A tryptophan lies among leucines and other nonpolar side chains on the ribonuclease VapC from Alphaproteobacteria, in a largely helical site bordered by an acidic loop. The binder modelled against this site is a nanobody (VHH). All structures and shifts in binding described here are computed, and none is measured.

The target sequence is: MPIVIDCSVAANWCLPDEDEEVAGHALALVSVDGMLVPPLFWYELRNVLIVGERRQRIEAADVAAALRLVAALPTRVEPAHDETLLLGLARSYLLSVYDAAYLELAKRTRSPLATLDRTLRRAAAAEAVEVVT

The starting nanobody is: QVQLVESGGGLVQVGGSLRLSCVVSGSIFGLFLVGWYRQAPGKRREMVADIRGFKKPNYAGSVKGRFTISRDNAKKTSYLQMNNVKPEDTGVYYCRLEVAGSYWGQGTQVTVSS

Backbone model:
């Protein structure tokens, strides 16, 4: 069963000043089971890395390298979503639509979710979505 | 299948320098932990240095300031630069890759002579 990976986890893999145990565990699980992401994941990751470069947390050459390394992981991109579920989750838990997209995907596919965002973790638990610890 | 091949070992004089290489094949490399361990005769295998993805490297206290670990993701290669070597640095040096489990190379001998 692939793991739904949100941008906070993938960014942790790529940024030299972030070292969260949950993200390391998620990376090990992804190497075996693969990751499942909505299409917006790739834009969010690029945005986080560009912001990190502007803040001098990562060099431009390392941004390109990080994107290639994440793209080499076993990945499924799921382009579809359930609109009613997506908006319902966003409203119920006061999530951005971007955060709700990961939770909607994990819930609809019955997949585990990995995230470093405490609000998203609590929403996932309330929805009986397995959270990577 | 994952394979790790160390090279660059040999005889080096006290105070000298040596560069070890570890080429990884059959696995994704650049986000995962790669490290160097060593084992002297009659002693336990000990960590020397490791590096995970883009994180800061870690070093054993006995080598900090003298050894440098690095990686070249395009070549799937880890390097251990050994400077100012001491007799206690003598041993077999092993490369390690951790991807859900540990993979080890066969080792390369480093012998520091006076």
């Amino acid at each position: 069963m692939p793991i739904v990976i949100d941008c906070s986890v993938a960014a942790n893999w790529c940024l030299p000043d972030e070292d969260e145990e949950v993200a390391g565990h998620a990376l090990a699980l992804v190497s075996v089971d693969g990751m499942l992401v909505p299409p917006l994941f790739w834009y969010e990751l690029r945005n986080v890395l560009i912001v990190g470069e502007r803040r001098q947390r990562i060099e431009a050459a390392d941004v390109a390298a990080a994107l290639r390394l994440v793209a080499a992981l076993p990945t499924r991109v799921e382009p579809a979503h359930d609109e009613t579920l997506l908006l319902g989750l966003a409203r119920s838990y006061l999530l951005s639509v971007y955060d709700a997209a990961y939770l909607e995907l994990a819930k609809r596919t019955r997949s585990p979710l990995a995230t470093l965002d405490r609000t998203l973790r609590r929403a996932a638990a309330a929805e009986a979505v397995e959270v990577v610890t | 299948q994952v394979q790790l091949v160390e090279s660059g070992g040999g005889l080096v004089q006290v105070g000298g320098s040596l560069r070890l290489s570890c080429v990884v094949s059959g696995s994704i490399f650049g986000l995962f932990l790669v490290g160097w361990y060593r084992q002297a005769p009659g002693k336990r295998r000990e960590m020397v240095a490791d590096i995970r993805g883009f994180k800061k490297p870690n070093y054993a206290g006995s080598v900090k300031g003298r050894f440098t670990i690095s990686r070249d993701n395009a070549k799937k290669t880890s390097y251990l630069q050994m400077n100012n070597v001491k007799p206690e640095d003598t041993g077999v040096y092993y490369c390690r890759l951790e991807v859900a489990g540990s993979y080890w190379g066969q080792g390369t001998q480093v012998t520091v002579s006076s």

Numbering runs sequentially along each chain and follows no antibody scheme. At the start, the binder's CDR1 residues Leu31 and Phe32 rest on the target's helices, with Leu31 reaching target Trp13. In CDR2, Phe54 occupies the neighbouring surface and Lys55 meets the loop. Each trial alters the best design so far, called the reference.

The first trial is R52K+V99T+S102D. Binder Arg52 (CDR2) and Ser102 (CDR3) have no lasting contact, while Val99 (CDR3) grazes target Ser31. Owing to these changes, the complex is predicted to strengthen, and the variant becomes the reference. Lys52 forms a salt bridge with target Asp19, Thr99 brushes target Ala28, and Asp102 stays clear. Binder Lys55 also gains a hydrogen bond to the Trp13 backbone. The charge pairing plausibly helps, although no change is isolated.

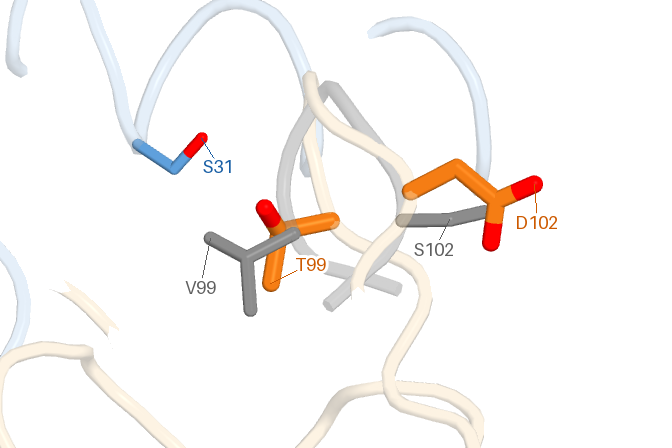
V99T and S102D are shown with target Ser31, with old side chains in gray, new ones in orange and target residues in blue. Each close-up shows one of several predicted models, with close polar atoms joined by dashes; a bond that most other predictions lack is treated as absent in the text.

In I28L+F32N+V34I, all within CDR1, Ile28 starts against target Leu73 and Pro74, Phe32 against target Leu27 and Ser31, and Val34 out of contact. Following these changes, the target is expected to be bound less well than by the reference. Leu28 adds target Ala72, Asn32 hydrogen-bonds to Ser31, and Ile34 makes no steady contact. Lost packing on Leu27, or between binder Leu31 and target Leu73, may contribute, but the cause is unresolved.

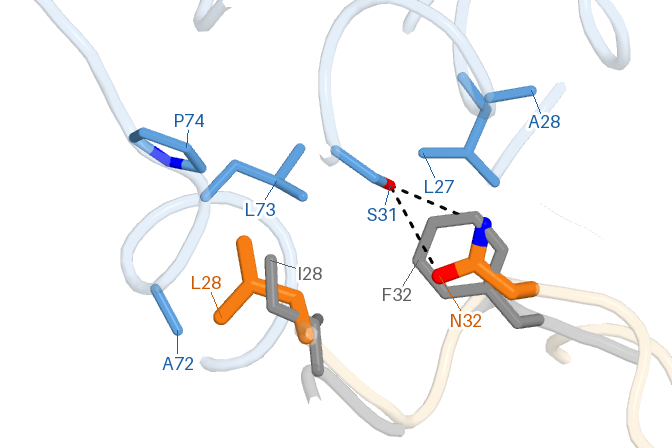
I28L and F32N appear with target Leu27, Ser31, Leu73 and Pro74.

G30M+F54I+A100E spans all three CDRs. Gly30 skims target Leu69, Phe54 packs against target Cys14, Asp62, Ala65, Ala66 and Leu69, and Ala100 lightly meets target Ala28, Ser31 and Val32. Modelled with the target, this variant is seemingly a far weaker binder. No reliable arrangement emerges. Losing the broadly packed ring is one possible cause, and crowding at the two small residues is another.

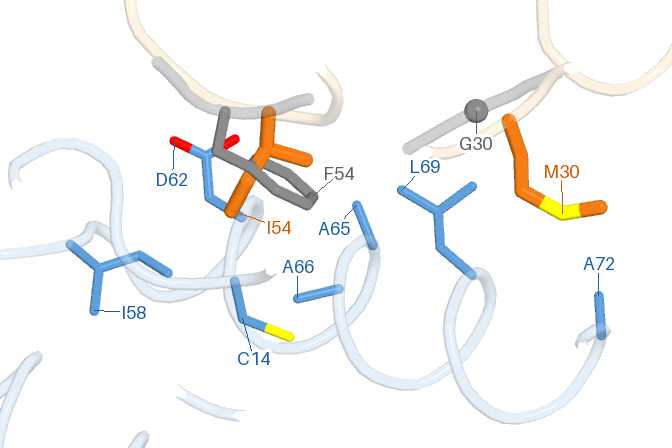
F54I and G30M are drawn near target Cys14, Asp62, Ala66 and Leu69.

G30Y+F54A+K55I alters Gly30 and Phe54 together with Lys55, which hydrogen-bonds to the backbone of target Asn12, Trp13, Leu15 and Glu18. With these changes, the complex is predicted to weaken greatly, and its geometry becomes uncertain. Alanine cannot cover the ring's surface and isoleucine offers no side-chain hydrogen bond, so several losses probably coincide.

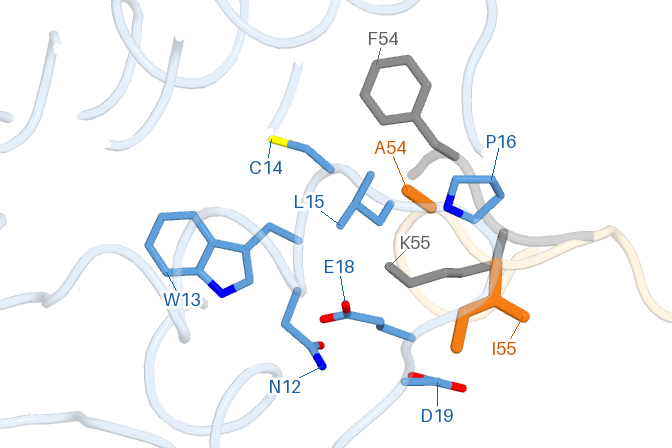
F54A and K55I are laid onto the reference pose beside target residues Asn12 to Pro16, Glu18 and Asp19.

I28M alone replaces the isoleucine lying on target Leu73 and Pro74. Following this change, the target is expected to be bound better, and the variant is adopted as the reference. Met28 keeps Pro74 and exchanges Leu73 for target Ser31. A flexible, unbranched chain may settle more easily here.

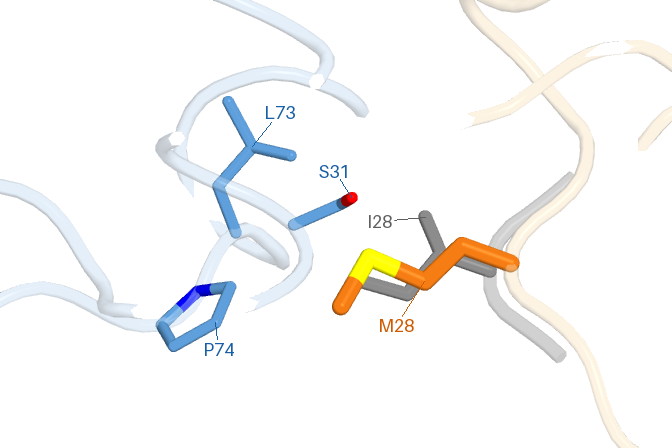
I28M is shown with target Ser31, Leu73 and Pro74.

F54W enlarges the ring that sits between target Cys14 and the helix bearing Ala66. The modelled variant is seemingly a much weaker binder. Trp54 retains all of phenylalanine's partners and adds target Pro16, so lost contacts do not explain the result. The larger ring may fit with strain.

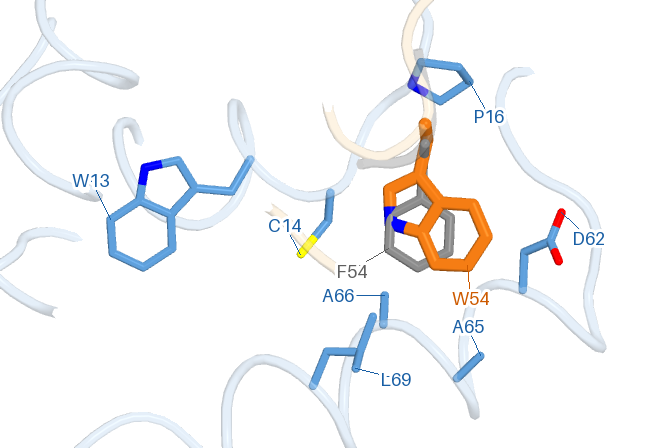
F54W is shown among target Trp13, Cys14, Pro16, Ala66 and Leu69.

L31A shortens the binder leucine that packs against target Leu27, Leu69, Val70 and Leu73. Owing to this change, the complex is predicted to weaken sharply. The nanobody can no longer be placed with confidence. A methyl group probably leaves this hydrophobic patch unfilled, which suggests that Leu31 is an anchor.

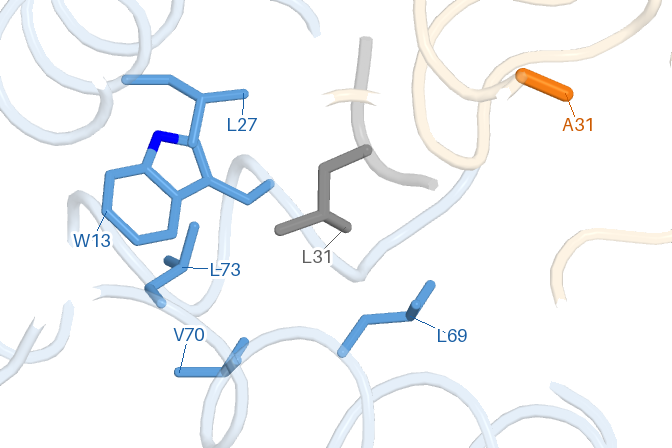
L31A is laid onto the reference pose with target Trp13, Leu27, Leu69, Val70 and Leu73.

L31I+F32L+F54Y makes conservative replacements at that leucine, at Phe32 on target Leu27 and Ser31, and at Phe54 beside target Cys14. Following them, the target is expected to be bound far less well. No dependable pose is found. All three side chains remain largely nonpolar, so shape may matter as much as hydrophobicity, though their effects cannot be separated here.

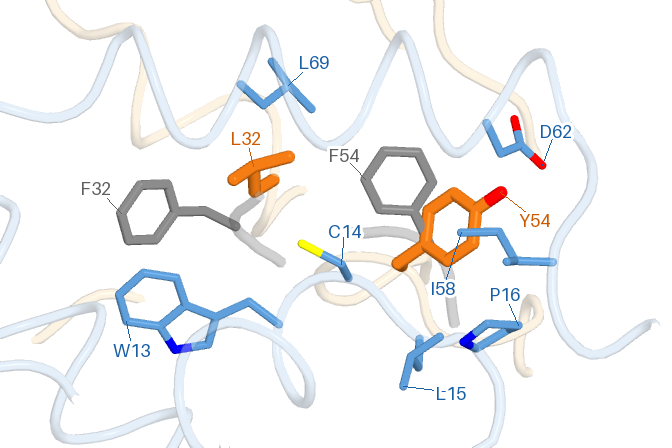
F54Y and F32L are laid onto the reference pose, with target Trp13, Cys14, Asp62 and Leu69.

M28I+F32N+T99V restores two starting residues and revisits asparagine at position 32. Beforehand, Met28 touches target Ser31 and Pro74, Phe32 covers target Leu27 and Ser31, and Thr99 grazes target Ala28. The modelled variant is seemingly a stronger binder and becomes the reference. Ile28 now packs against Leu27, Ser31 and Leu73, Asn32 only brushes Leu27, and Val99 skims Ala28 and Ser31. Isoleucine may take over surface vacated by the ring. Since F32N also appears in a variant predicted to be weaker, its effect may depend on its neighbours.

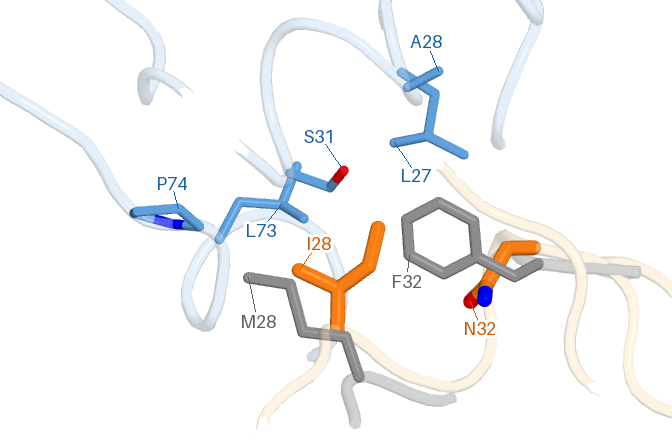
M28I and F32N appear with target Leu27, Ala28, Ser31, Leu73 and Pro74.

G30P+F54E+A100E replaces the glycine near target Leu69, the ring near target Asp62 and the alanine near target Val32. Owing to these changes, the complex is predicted to weaken severely, with no trustworthy pose. Glu54 would bring a negative charge to a mostly nonpolar surface beside an aspartate, while proline could distort CDR1.

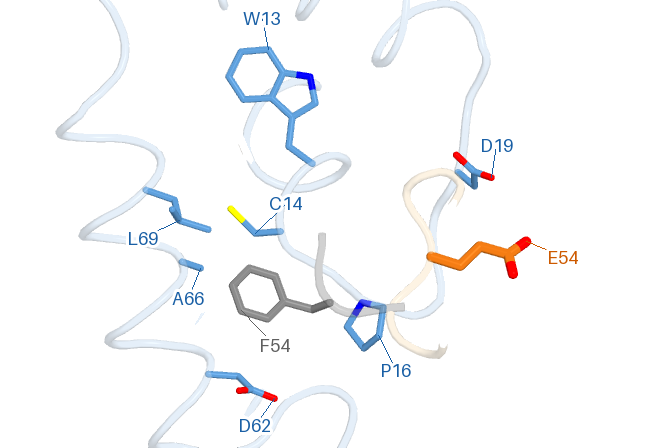
F54E is laid onto the reference pose near target Cys14, Asp62, Ala66 and Leu69.

I28F puts a ring in place of the isoleucine on target Leu27, Ser31 and Leu73. Following this change, the target is expected to be bound much less well than by the reference. Phe28 leaves Leu27 and reaches target Leu69 and Ala72, while binder Asn32 gains a hydrogen bond to Ser31. The added contacts do not account for the decline, and the rigid ring may simply be too bulky.

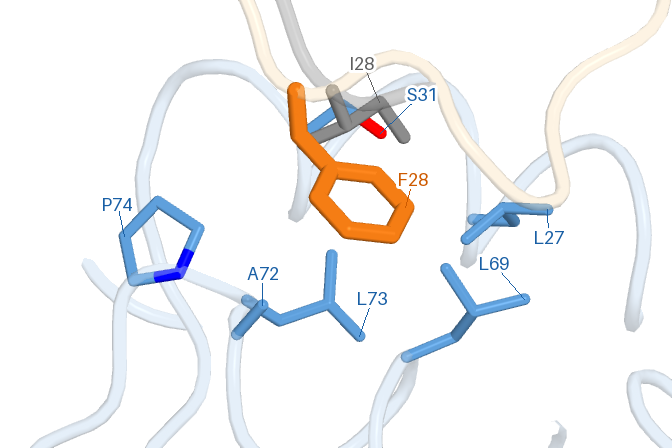
I28F is drawn with target Leu27, Ser31, Leu69, Ala72 and Leu73.

V99A trims the CDR3 valine that lightly touches target Ala28 and Ser31. In the modelled complex, this variant is seemingly a weaker binder. Ala99 grazes only Ala28. So small a loss of contact explains little, and a branched residue may instead help to hold the loop's shape.

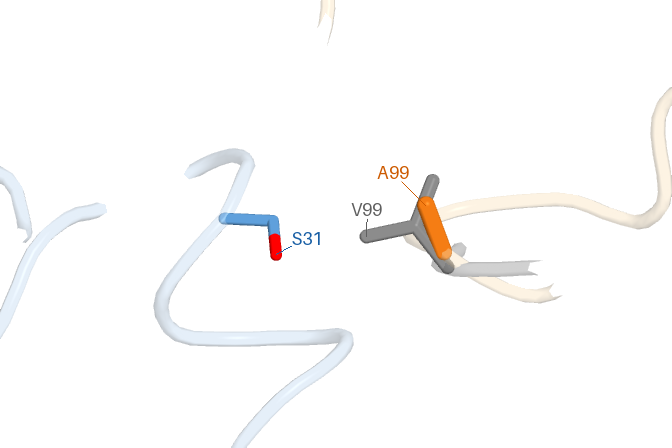
V99A is shown beside target Ser31.

F54Y, now alone, adds a hydroxyl to the ring packed between target Cys14 and Leu69. With this change, the complex is predicted to weaken greatly, and no convincing pose remains. The hydroxyl probably lacks room or a hydrogen-bonding partner. This change could by itself account for the earlier result with L31I+F32L+F54Y.

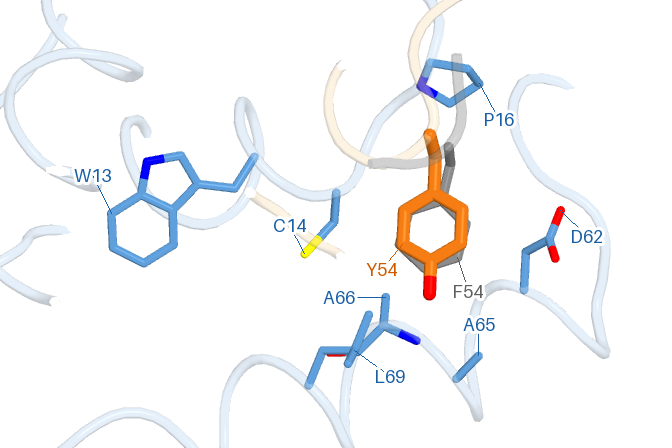
F54Y is shown with target Trp13, Cys14, Asp62, Ala66 and Leu69.

N32F+F54L+K55R involves Asn32, barely at target Leu27, the Phe54 ring, and Lys55, which now lies on target Pro16 and Asp19 and bonds to the Glu18 backbone. Following these changes, the target is expected to be bound far less well. Phe32 regains Leu27 and Ser31, and Arg55 adds hydrogen bonds to target Asn12 and a salt bridge with Asp19. Leu54, however, keeps only target Ala66 and Leu69. The new polar contacts may not repay that loss, though arginine is never judged separately.

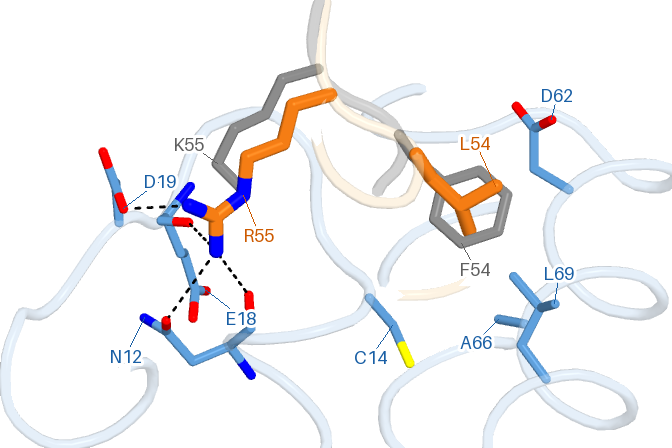
F54L and K55R appear with target Asn12, Glu18, Asp19, Ala66 and Leu69.

K55F replaces only the lysine at the target's acidic loop. The modelled variant is seemingly a much weaker binder, with no well-defined placement. Phenylalanine offers neither a side-chain donor for the backbone carbonyls nor a positive charge, and the loop probably favors both.

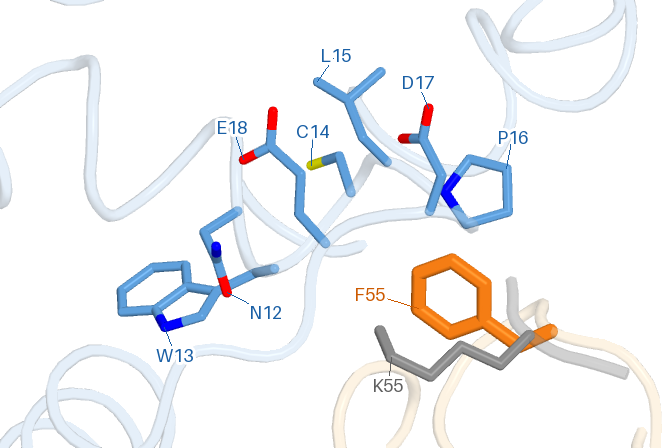
K55F is laid onto the reference pose along target residues Asn12 to Glu18.

G30S+F54I+A100K returns to the glycine by target Leu69, the ring by target Cys14 and the alanine by target Val32. Owing to these changes, the complex is predicted to weaken drastically, without a credible pose. F54I is shared with an earlier variant of similar outcome, making it a likely but unproven cause.

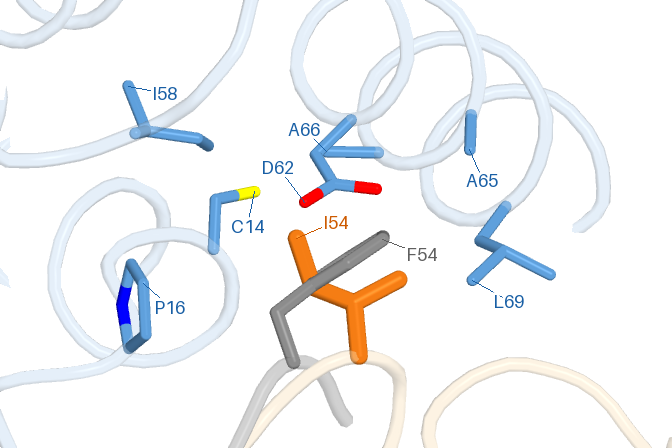
F54I is drawn among target Cys14, Asp62, Ala65, Ala66 and Leu69.

I28L+N32F+L33P alters Ile28 on target Leu27, Ser31 and Leu73, Asn32 at the edge of Leu27, and Leu33, which has no stable contact. Following these changes, the target is expected to be bound much less well. Leu28 loses Leu27, Phe32 packs against all three target residues, and Pro33 stays clear. The binder's framework residue Asn73 loses target Leu69. Proline may disturb the CDR1 backbone, but the contacts leave this open.

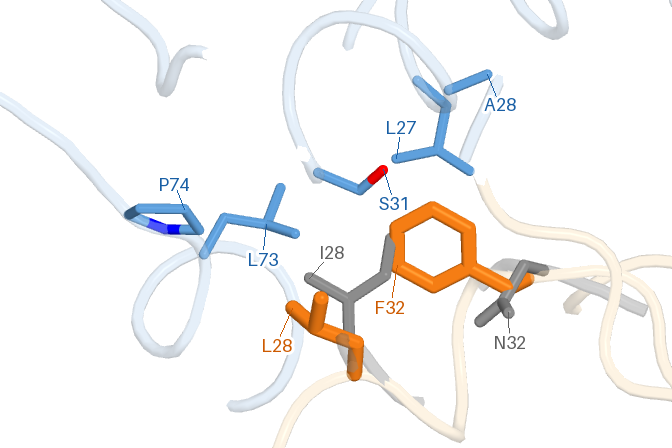
I28L and N32F appear with target Leu27, Ala28, Ser31, Leu73 and Pro74.

F54M substitutes a flexible chain for the ring on target Cys14, Asp62, Ala65, Ala66 and Leu69. The modelled variant is seemingly a weaker binder, though the decline is milder than with tryptophan or tyrosine. Met54 retains Cys14, Asp62 and Ala66. It probably adapts to the space without filling it as phenylalanine does.

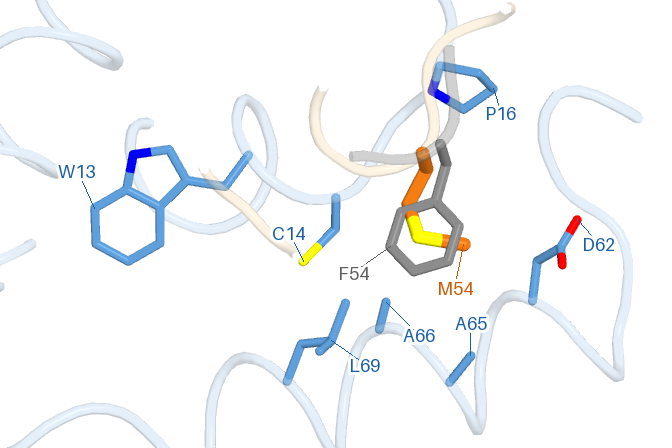
F54M is shown with target Cys14, Asp62, Ala65, Ala66 and Leu69.

The best design overall is the reference established by M28I+F32N+T99V, which differs from the start by F32N+R52K+S102D. It is predicted to bind far better than the starting nanobody, and its modelled interface carries moderate confidence.

Its sequence is: QVQLVESGGGLVQVGGSLRLSCVVSGSIFGLNLVGWYRQAPGKRREMVADIKGFKKPNYAGSVKGRFTISRDNAKKTSYLQMNNVKPEDTGVYYCRLEVAGDYWGQGTQVTVSS

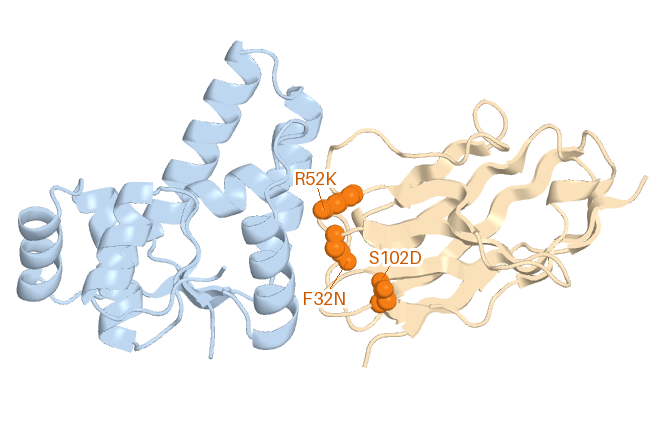
The whole final complex is shown with the target in pale blue, the binder in pale orange and the side chains that differ from the start as orange spheres.

The predictions favor a binder with two hydrophobic anchors and a positively charged edge. Leu31 covers target Trp13, Leu27, Leu69 and Val70, while Phe54 fits between target Cys14 and the helix running from Asp62 to Leu69. Lys55 meets the backbone of the acidic loop, and Lys52 pairs with target Asp19, although its benefit is never isolated. Position 28 suits isoleucine or methionine, depending on context, position 32 accepts asparagine alongside Ile28 and Val99, and position 99 prefers valine to alanine. The predictions argue against alanine at 31, phenylalanine at 28 or 55, and every replacement tried for Phe54. Gly30 and Ala100 change only together with Phe54, so their own tolerance remains unknown.